Client: The target is a BLUF domain-containing protein: MRAAFAYHDARQNHIAGQCSFAHGALPVGMILQLLYTSLSRYERGHESDLLILQSAMQSNRELGITGYLLRDTHSFCQVIEGLPEVVEPLFASIARDHRHFGVVLRHRALQPTRNFLGWSMGYASLSPEDSAYLSTAFADQPRGMVMAFRKISRLVAKH

The starting minibinder is: MLTYKQQIRRIAAAQPKTLAEAKRQNAEILAFMQKNGHEMDNEDGKVMQAAMDSIAAKVKRLSQ

Predicted starting complex, target first:
Amino acid sequence: MRAAFAYHDARQNHIAGQCSFAHGALPVGMILQLLYTSLSRYERGHESDLLILQSAMQSNRELGITGYLLRDTHSFCQVIEGLPEVVEPLFASIARDHRHFGVVLRHRALQPTRNFLGWSMGYASLSPEDSAYLSTAFADQPRGMVMAFRKISRLVAKH
Amino acid sequence: MLTYKQQIRRIAAAQPKTLAEAKRQNAEILAFMQKNGHEMDNEDGKVMQAAMDSIAAKVKRLSQ
């Protein structure tokens, strides 16, 4: 399972090591936010989508990761955010998962706050129009990232 | 001797000039992925996504 495999790898390698730095309290740090896209090996609605979402919701809550998964017919657009020492190895594990391919990091930012607080992993289907809008935004760098995040925020707010 | 990787490069490198051509290229990409996506590697997926992004921008311009 893509998210479960990534969660296990990151949990085993990072949480234990990073917690040993703090005497019971973590230093105040920036939130690393990643936006990435990939192509699914399976069509939307395949059982792997449900398993990915279930595992991501549980593991992200345990890791202090928040995020949102957008799904069109053949692709994922995903945002994850959290402490850099957790997010970086998690993304590396996600990039190795065989259930998708063509993982492209679209955006990387350190910021003081989260955009998806309250979502261990949210989920929305993309209409063809919203999918095309995001694709257009990704082609229009660097201005396109502002457009992409505004669109994603509106899609999240519809819930 | 066109390998499937050569087919990917050919499809992704097309330079459509009209809306009809851009839509045809997009449909060709989607059909190729539906047929071959289970075998495509990460580099193939990156190439196809770059093409899809470019096509979306072209379709928007050509539709105006």

Consultant: Every structure and binding outcome here is computed, not measured.

Client: Is M40F+D53K an upgrade?

Consultant: No, a large predicted downgrade, with no reliable pose. Binder Met40 rests on target Phe101, and binder Asp53 forms a salt bridge with target Arg106. Lysine probably repels that arginine, though either substitution could be responsible.

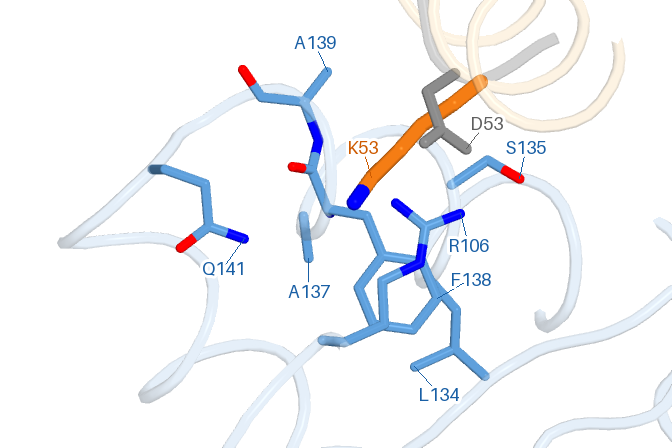
D53K overlaid on the earlier pose near target Arg106, with the old side chain gray, the new orange and target residues blue. Here and below, any dashes link polar atoms that lie close in one sampled model; a bond that most other predictions lack is treated as absent in the text.

Client: Is the M40Q+D41E mutant a stronger binder than the running best?

Consultant: No, it is predicted to be far weaker and cannot be placed confidently. Binder Asp41 only grazes target Phe101, so I suspect the polar glutamine replacing Met40 against that ring.

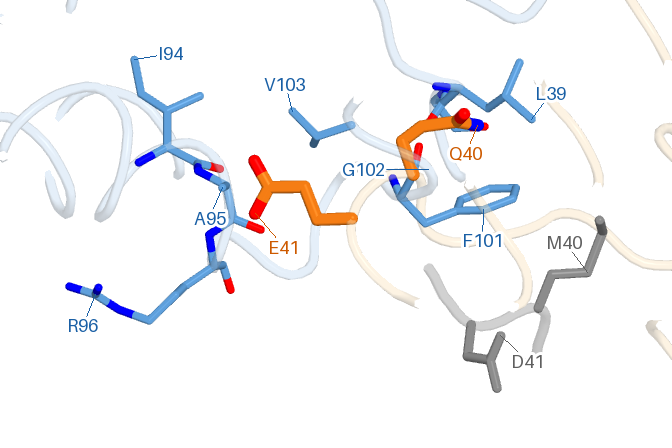
M40Q+D41E overlaid on the earlier pose near target Phe101.

Client: True or false: M40Q+M52V strengthens binding.

Consultant: False; predicted binding gets much weaker, with no settled pose. Binder Met52 hardly reaches target Ser135. Losing Met40 is the recurring theme, although it never changes alone.

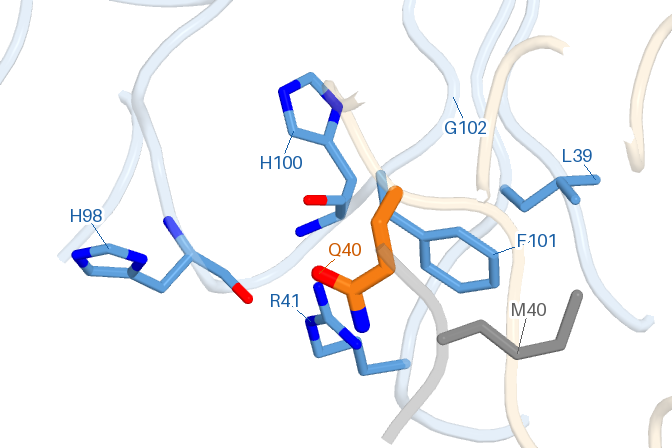
M40Q overlaid on the earlier pose near target Arg41 and Phe101.

Client: In what direction, if any, would L30Q+M52V move binding?

Consultant: Sharply downward in the prediction, leaving no dependable pose. Glutamine may spoil binder Leu30's packing on target His74, or valine, a poor helix former, may unsettle the binder's third helix.

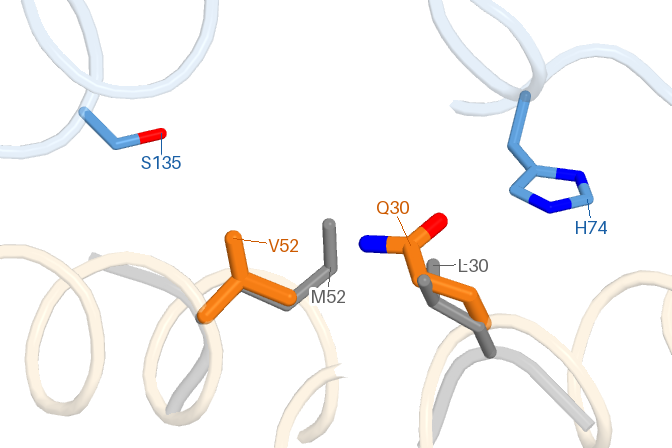
L30Q+M52V with target His74 and Ser135.

Client: Would L30M+K46V hurt how this binder sticks?

Consultant: No, it is predicted to help, and becomes the running best. Binder Val46 lies against target Gly102 and Val104, as lysine does, while binder Met30 only brushes target His74. These contacts don't explain the gain.

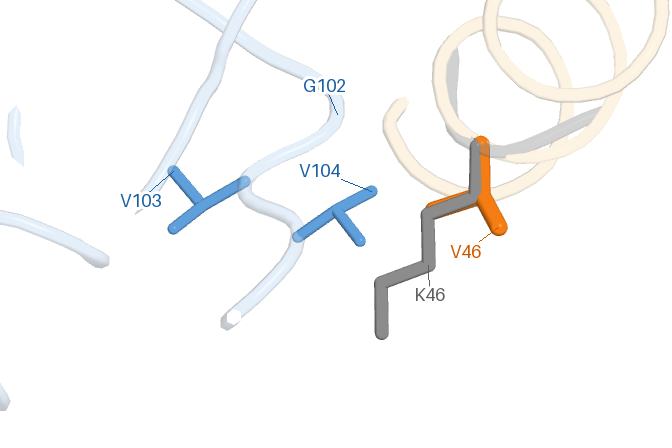
K46V with target Gly102 and Val104.

Client: Is Q34K+M52K an upgrade?

Consultant: Yes, a predicted upgrade, and both carry forward. Binder position 34 skims target His74 either way. Binder Lys52 replaces marginal contacts with a salt bridge to target Asp72 and a hydrogen bond to target Ser135, plausibly the main benefit. Binder Gln49 and Asp53 also gain hydrogen bonds, to target Ser38's backbone and Ser135 respectively.

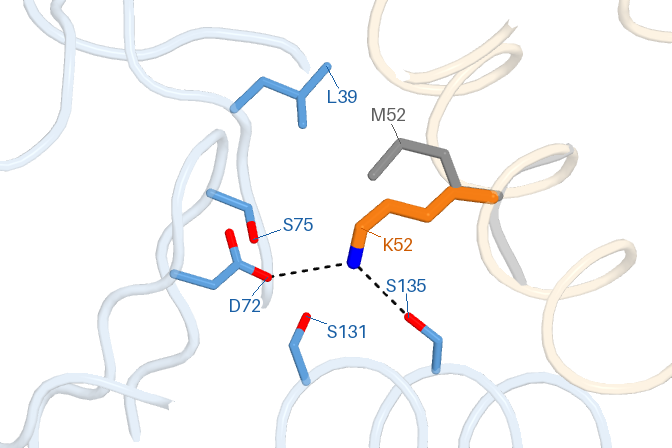
M52K with target Asp72 and Ser135.

Client: Is the D41M+A57Y mutant stronger than the running best?

Consultant: No, far weaker as modelled, and differently docked. Binder Met41 meets target His159, and binder Tyr57 meets target Glu43, Gly45 and His46. Perhaps tyrosine cannot fit where the small Ala57 sits, beside target Thr136 and Ala139.

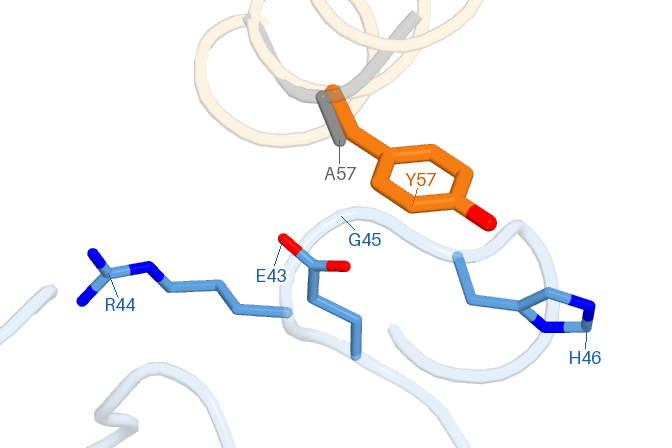
A57Y near target Glu43 and His46, with the old binder overlaid on the new pose.

Client: True or false: M30L+G37S strengthens binding.

Consultant: False; computed binding falls steeply. Binder Ser37 keeps glycine's backbone hydrogen bond to target Arg41 and adds contacts there. However, binder Met33 loses target His74, and binder Gln49 loses its bond to target Ser38. A side chain at 37 may nudge the binder out of register.

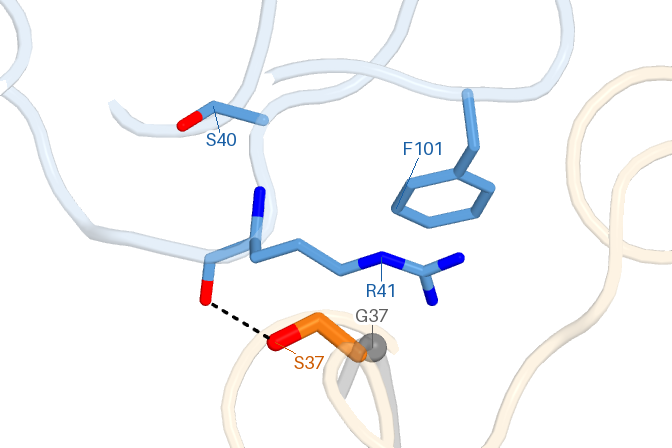
G37S with target Arg41.

Client: Which way, if any, would Q49E+K52H move binding?

Consultant: Far downward, by prediction, with no trustworthy pose. Binder Gln49 hydrogen-bonds to target Thr37 and the backbones of Ser38 and Gly102, and glutamate lacks its amide donor. Histidine, shorter than lysine and mostly neutral, probably also forfeits the bridge to target Asp72.

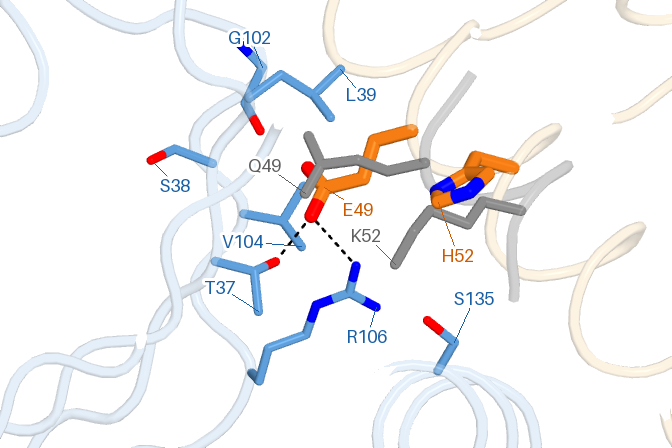
Q49E+K52H with target Thr37, Ser38, Gly102 and Ser135.

Client: Would V46K+M48Y hurt binding?

Consultant: No, it is expected to help, and this is the new running best. Binder Tyr48 packs against target Leu39, whereas methionine has no lasting contact, and the restored Lys46 keeps valine's partners. Covering that hydrophobic leucine may explain the gain. Binder Met33 also picks up target Phe101, and binder Lys60 target Thr136, though binder Gln49 lets go of target Ser38.

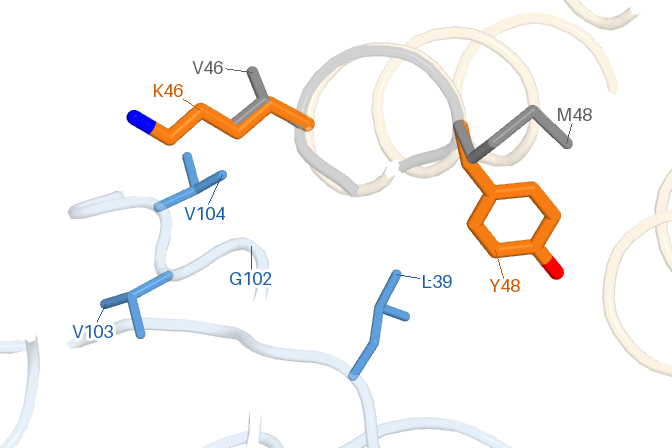
V46K+M48Y with target Leu39, Gly102 and Val104.

Client: Is E39W+N42I an upgrade?

Consultant: No, a severe predicted downgrade, without a clear pose. Binder Asn42 hydrogen-bonds to target Gly102's backbone, which isoleucine's side chain cannot do. Binder Glu39 merely grazes target Arg41, but a bulky tryptophan could also interfere.

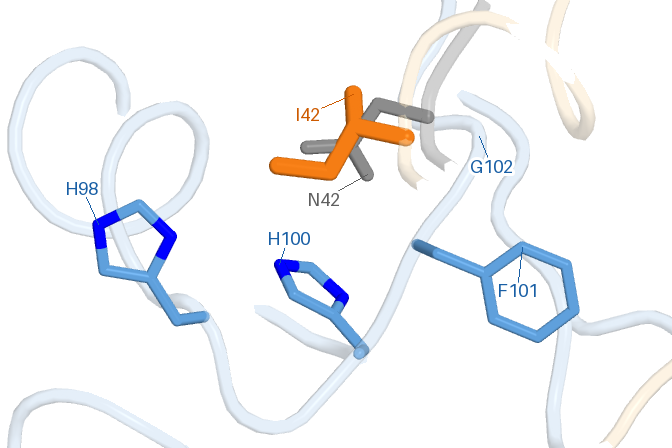
N42I with target Phe101 and Gly102.

Client: Is the M33F+D53R mutant stronger than the running best?

Consultant: No, much weaker in the prediction. Binder Phe33 keeps methionine's partners, but binder Arg53 puts positive charge beside target Arg106 in place of a salt bridge. That repulsion is the likelier cause, and nearby contacts with target Ser135 and Thr136 also disappear.

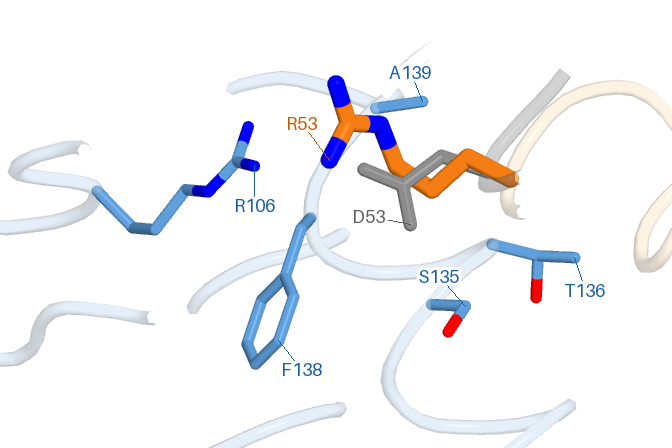
D53R with target Arg106 and Ser135.

Client: True or false: N42E+K60E strengthens binding.

Consultant: False; predicted binding is essentially unchanged, so neither is kept. Binder Glu42 retains the bond to target Gly102 and adds one to Val103's backbone, without evident benefit. Binder position 60 leans on target Thr136 with either charge.

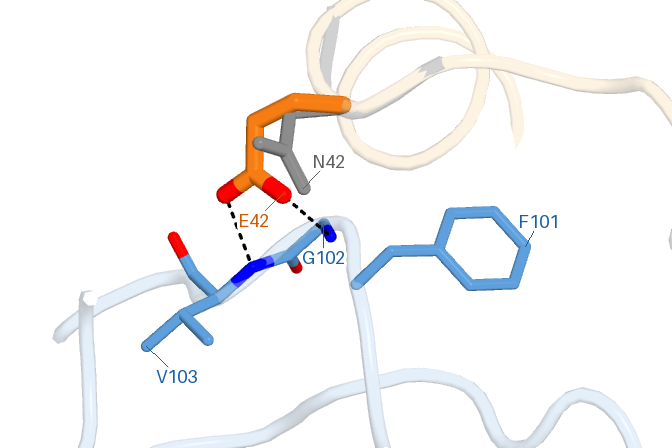
N42E with target Phe101, Gly102 and Val103.

Client: In what direction, if any, would M33S+K46D move binding?

Consultant: Steeply downward as computed, with no convincing pose. Serine is probably too small to replace binder Met33 across target Leu39, His74 and Phe101. Aspartate likewise offers less hydrocarbon than binder Lys46 for packing against target Val104.

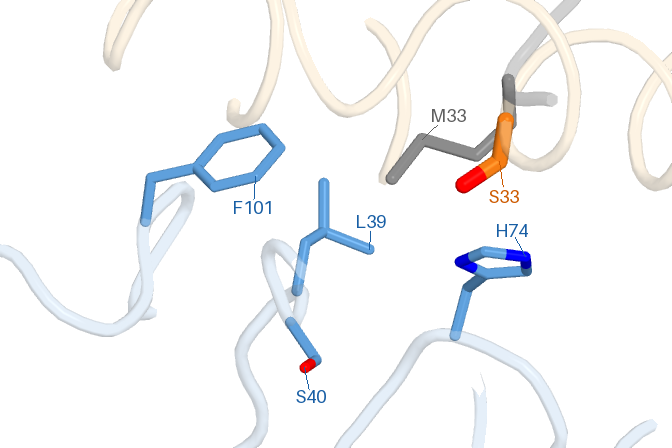
M33S with target Leu39, His74 and Phe101.

Client: Would M30L+L62H hurt binding?

Consultant: No, no real effect is predicted, and the running best stands. Binder position 30 loses only a faint touch on target His74, and position 62 has no consistent contact either way. This suggests G37S is the costly half of M30L+G37S.

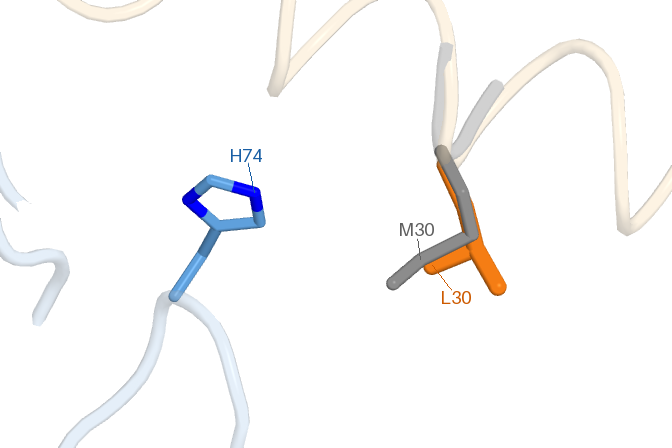
M30L with target His74.

Client: Is Y48R+S54K an upgrade?

Consultant: No, a major predicted downgrade, in a different pose. Binder position 48 leaves target Leu39 for Trp119 and His159, while binder position 54 moves from near target Ala139 to Asn115. A charged arginine may be a poor partner for the leucine.

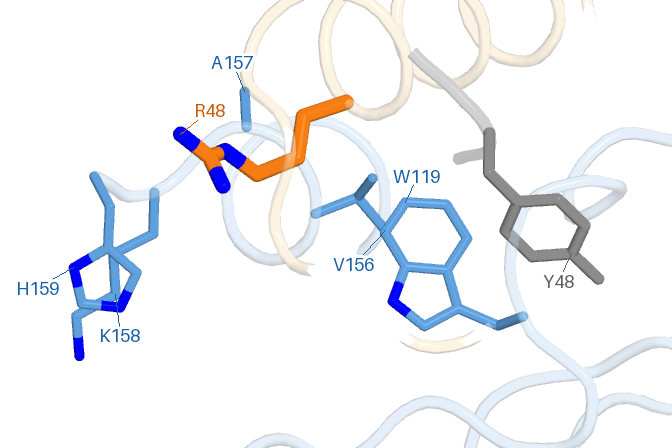
Y48R near target Trp119 and His159, with the old binder overlaid on the new pose.

Client: Is the M30L+Y48P mutant stronger than the running best?

Consultant: No, it is modelled as far weaker, and its placement is uncertain. Since M30L appears tolerable, proline is the suspect: it removes the ring covering target Leu39 and probably distorts the binder's third helix.

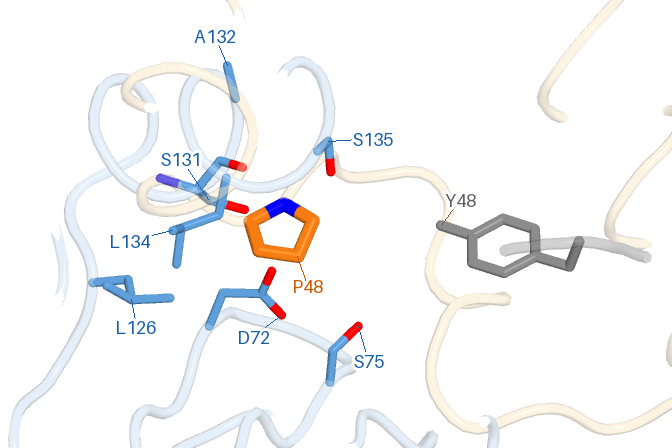
Y48P overlaid on the earlier pose near target Asp72 and Ser135.

Client: True or false: D41S+K46R strengthens binding.

Consultant: False; expected binding stays about level, and neither is kept. Binder position 41 still just skims target Phe101. Binder Arg46, long like lysine, keeps the packing against target Gly102 and Val104.

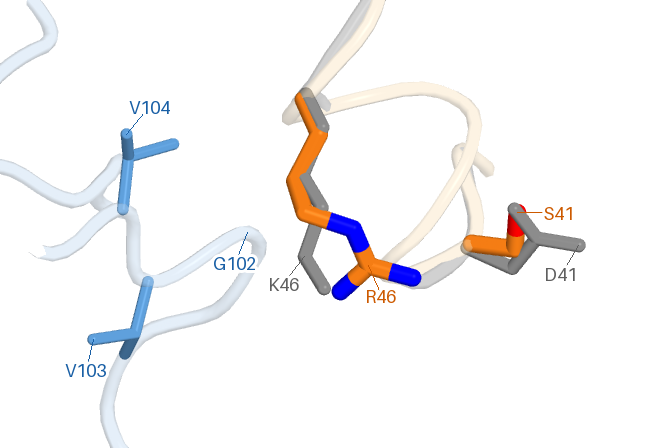
D41S+K46R with target Gly102 and Val104.

Client: Which design ranks highest overall?

Consultant: The one carrying L30M+Q34K+M48Y+M52K, predicted to bind far better than the start, with a confidently modelled interface: MLTYKQQIRRIAAAQPKTLAEAKRQNAEIMAFMKKNGHEMDNEDGKVYQAAKDSIAAKVKRLSQ

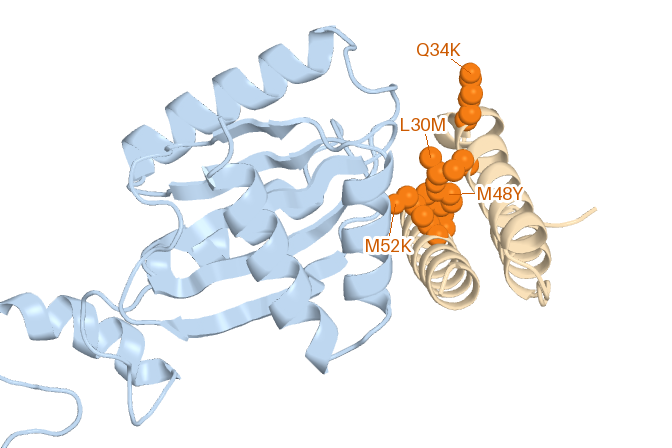
The final complex, with the target pale blue, the binder pale orange and side chains that differ from the start as orange spheres.

Client: What does this target want from a binder?

Consultant: The predictions favor hydrophobic cover for target Leu39 and Phe101, supplied by binder Met33, Met40 and Tyr48. They also favor complementary charges: binder Lys52 opposite target Asp72, and binder Asp53 opposite target Arg106. Binder Gln49 and a polar residue at 42 provide hydrogen bonds to target Gly102's backbone, while the binder's backbone at Gly37, His38 and Met40 holds target Arg41. Binder position 46 accepts lysine, arginine or valine.

Because the substitutions come in pairs, individual roles are inferences. Still, the predictions argue against positive charge at binder position 53, glutamate at 49, proline or arginine at 48, polar replacements at 33 or 40, and added bulk at 37 or 57.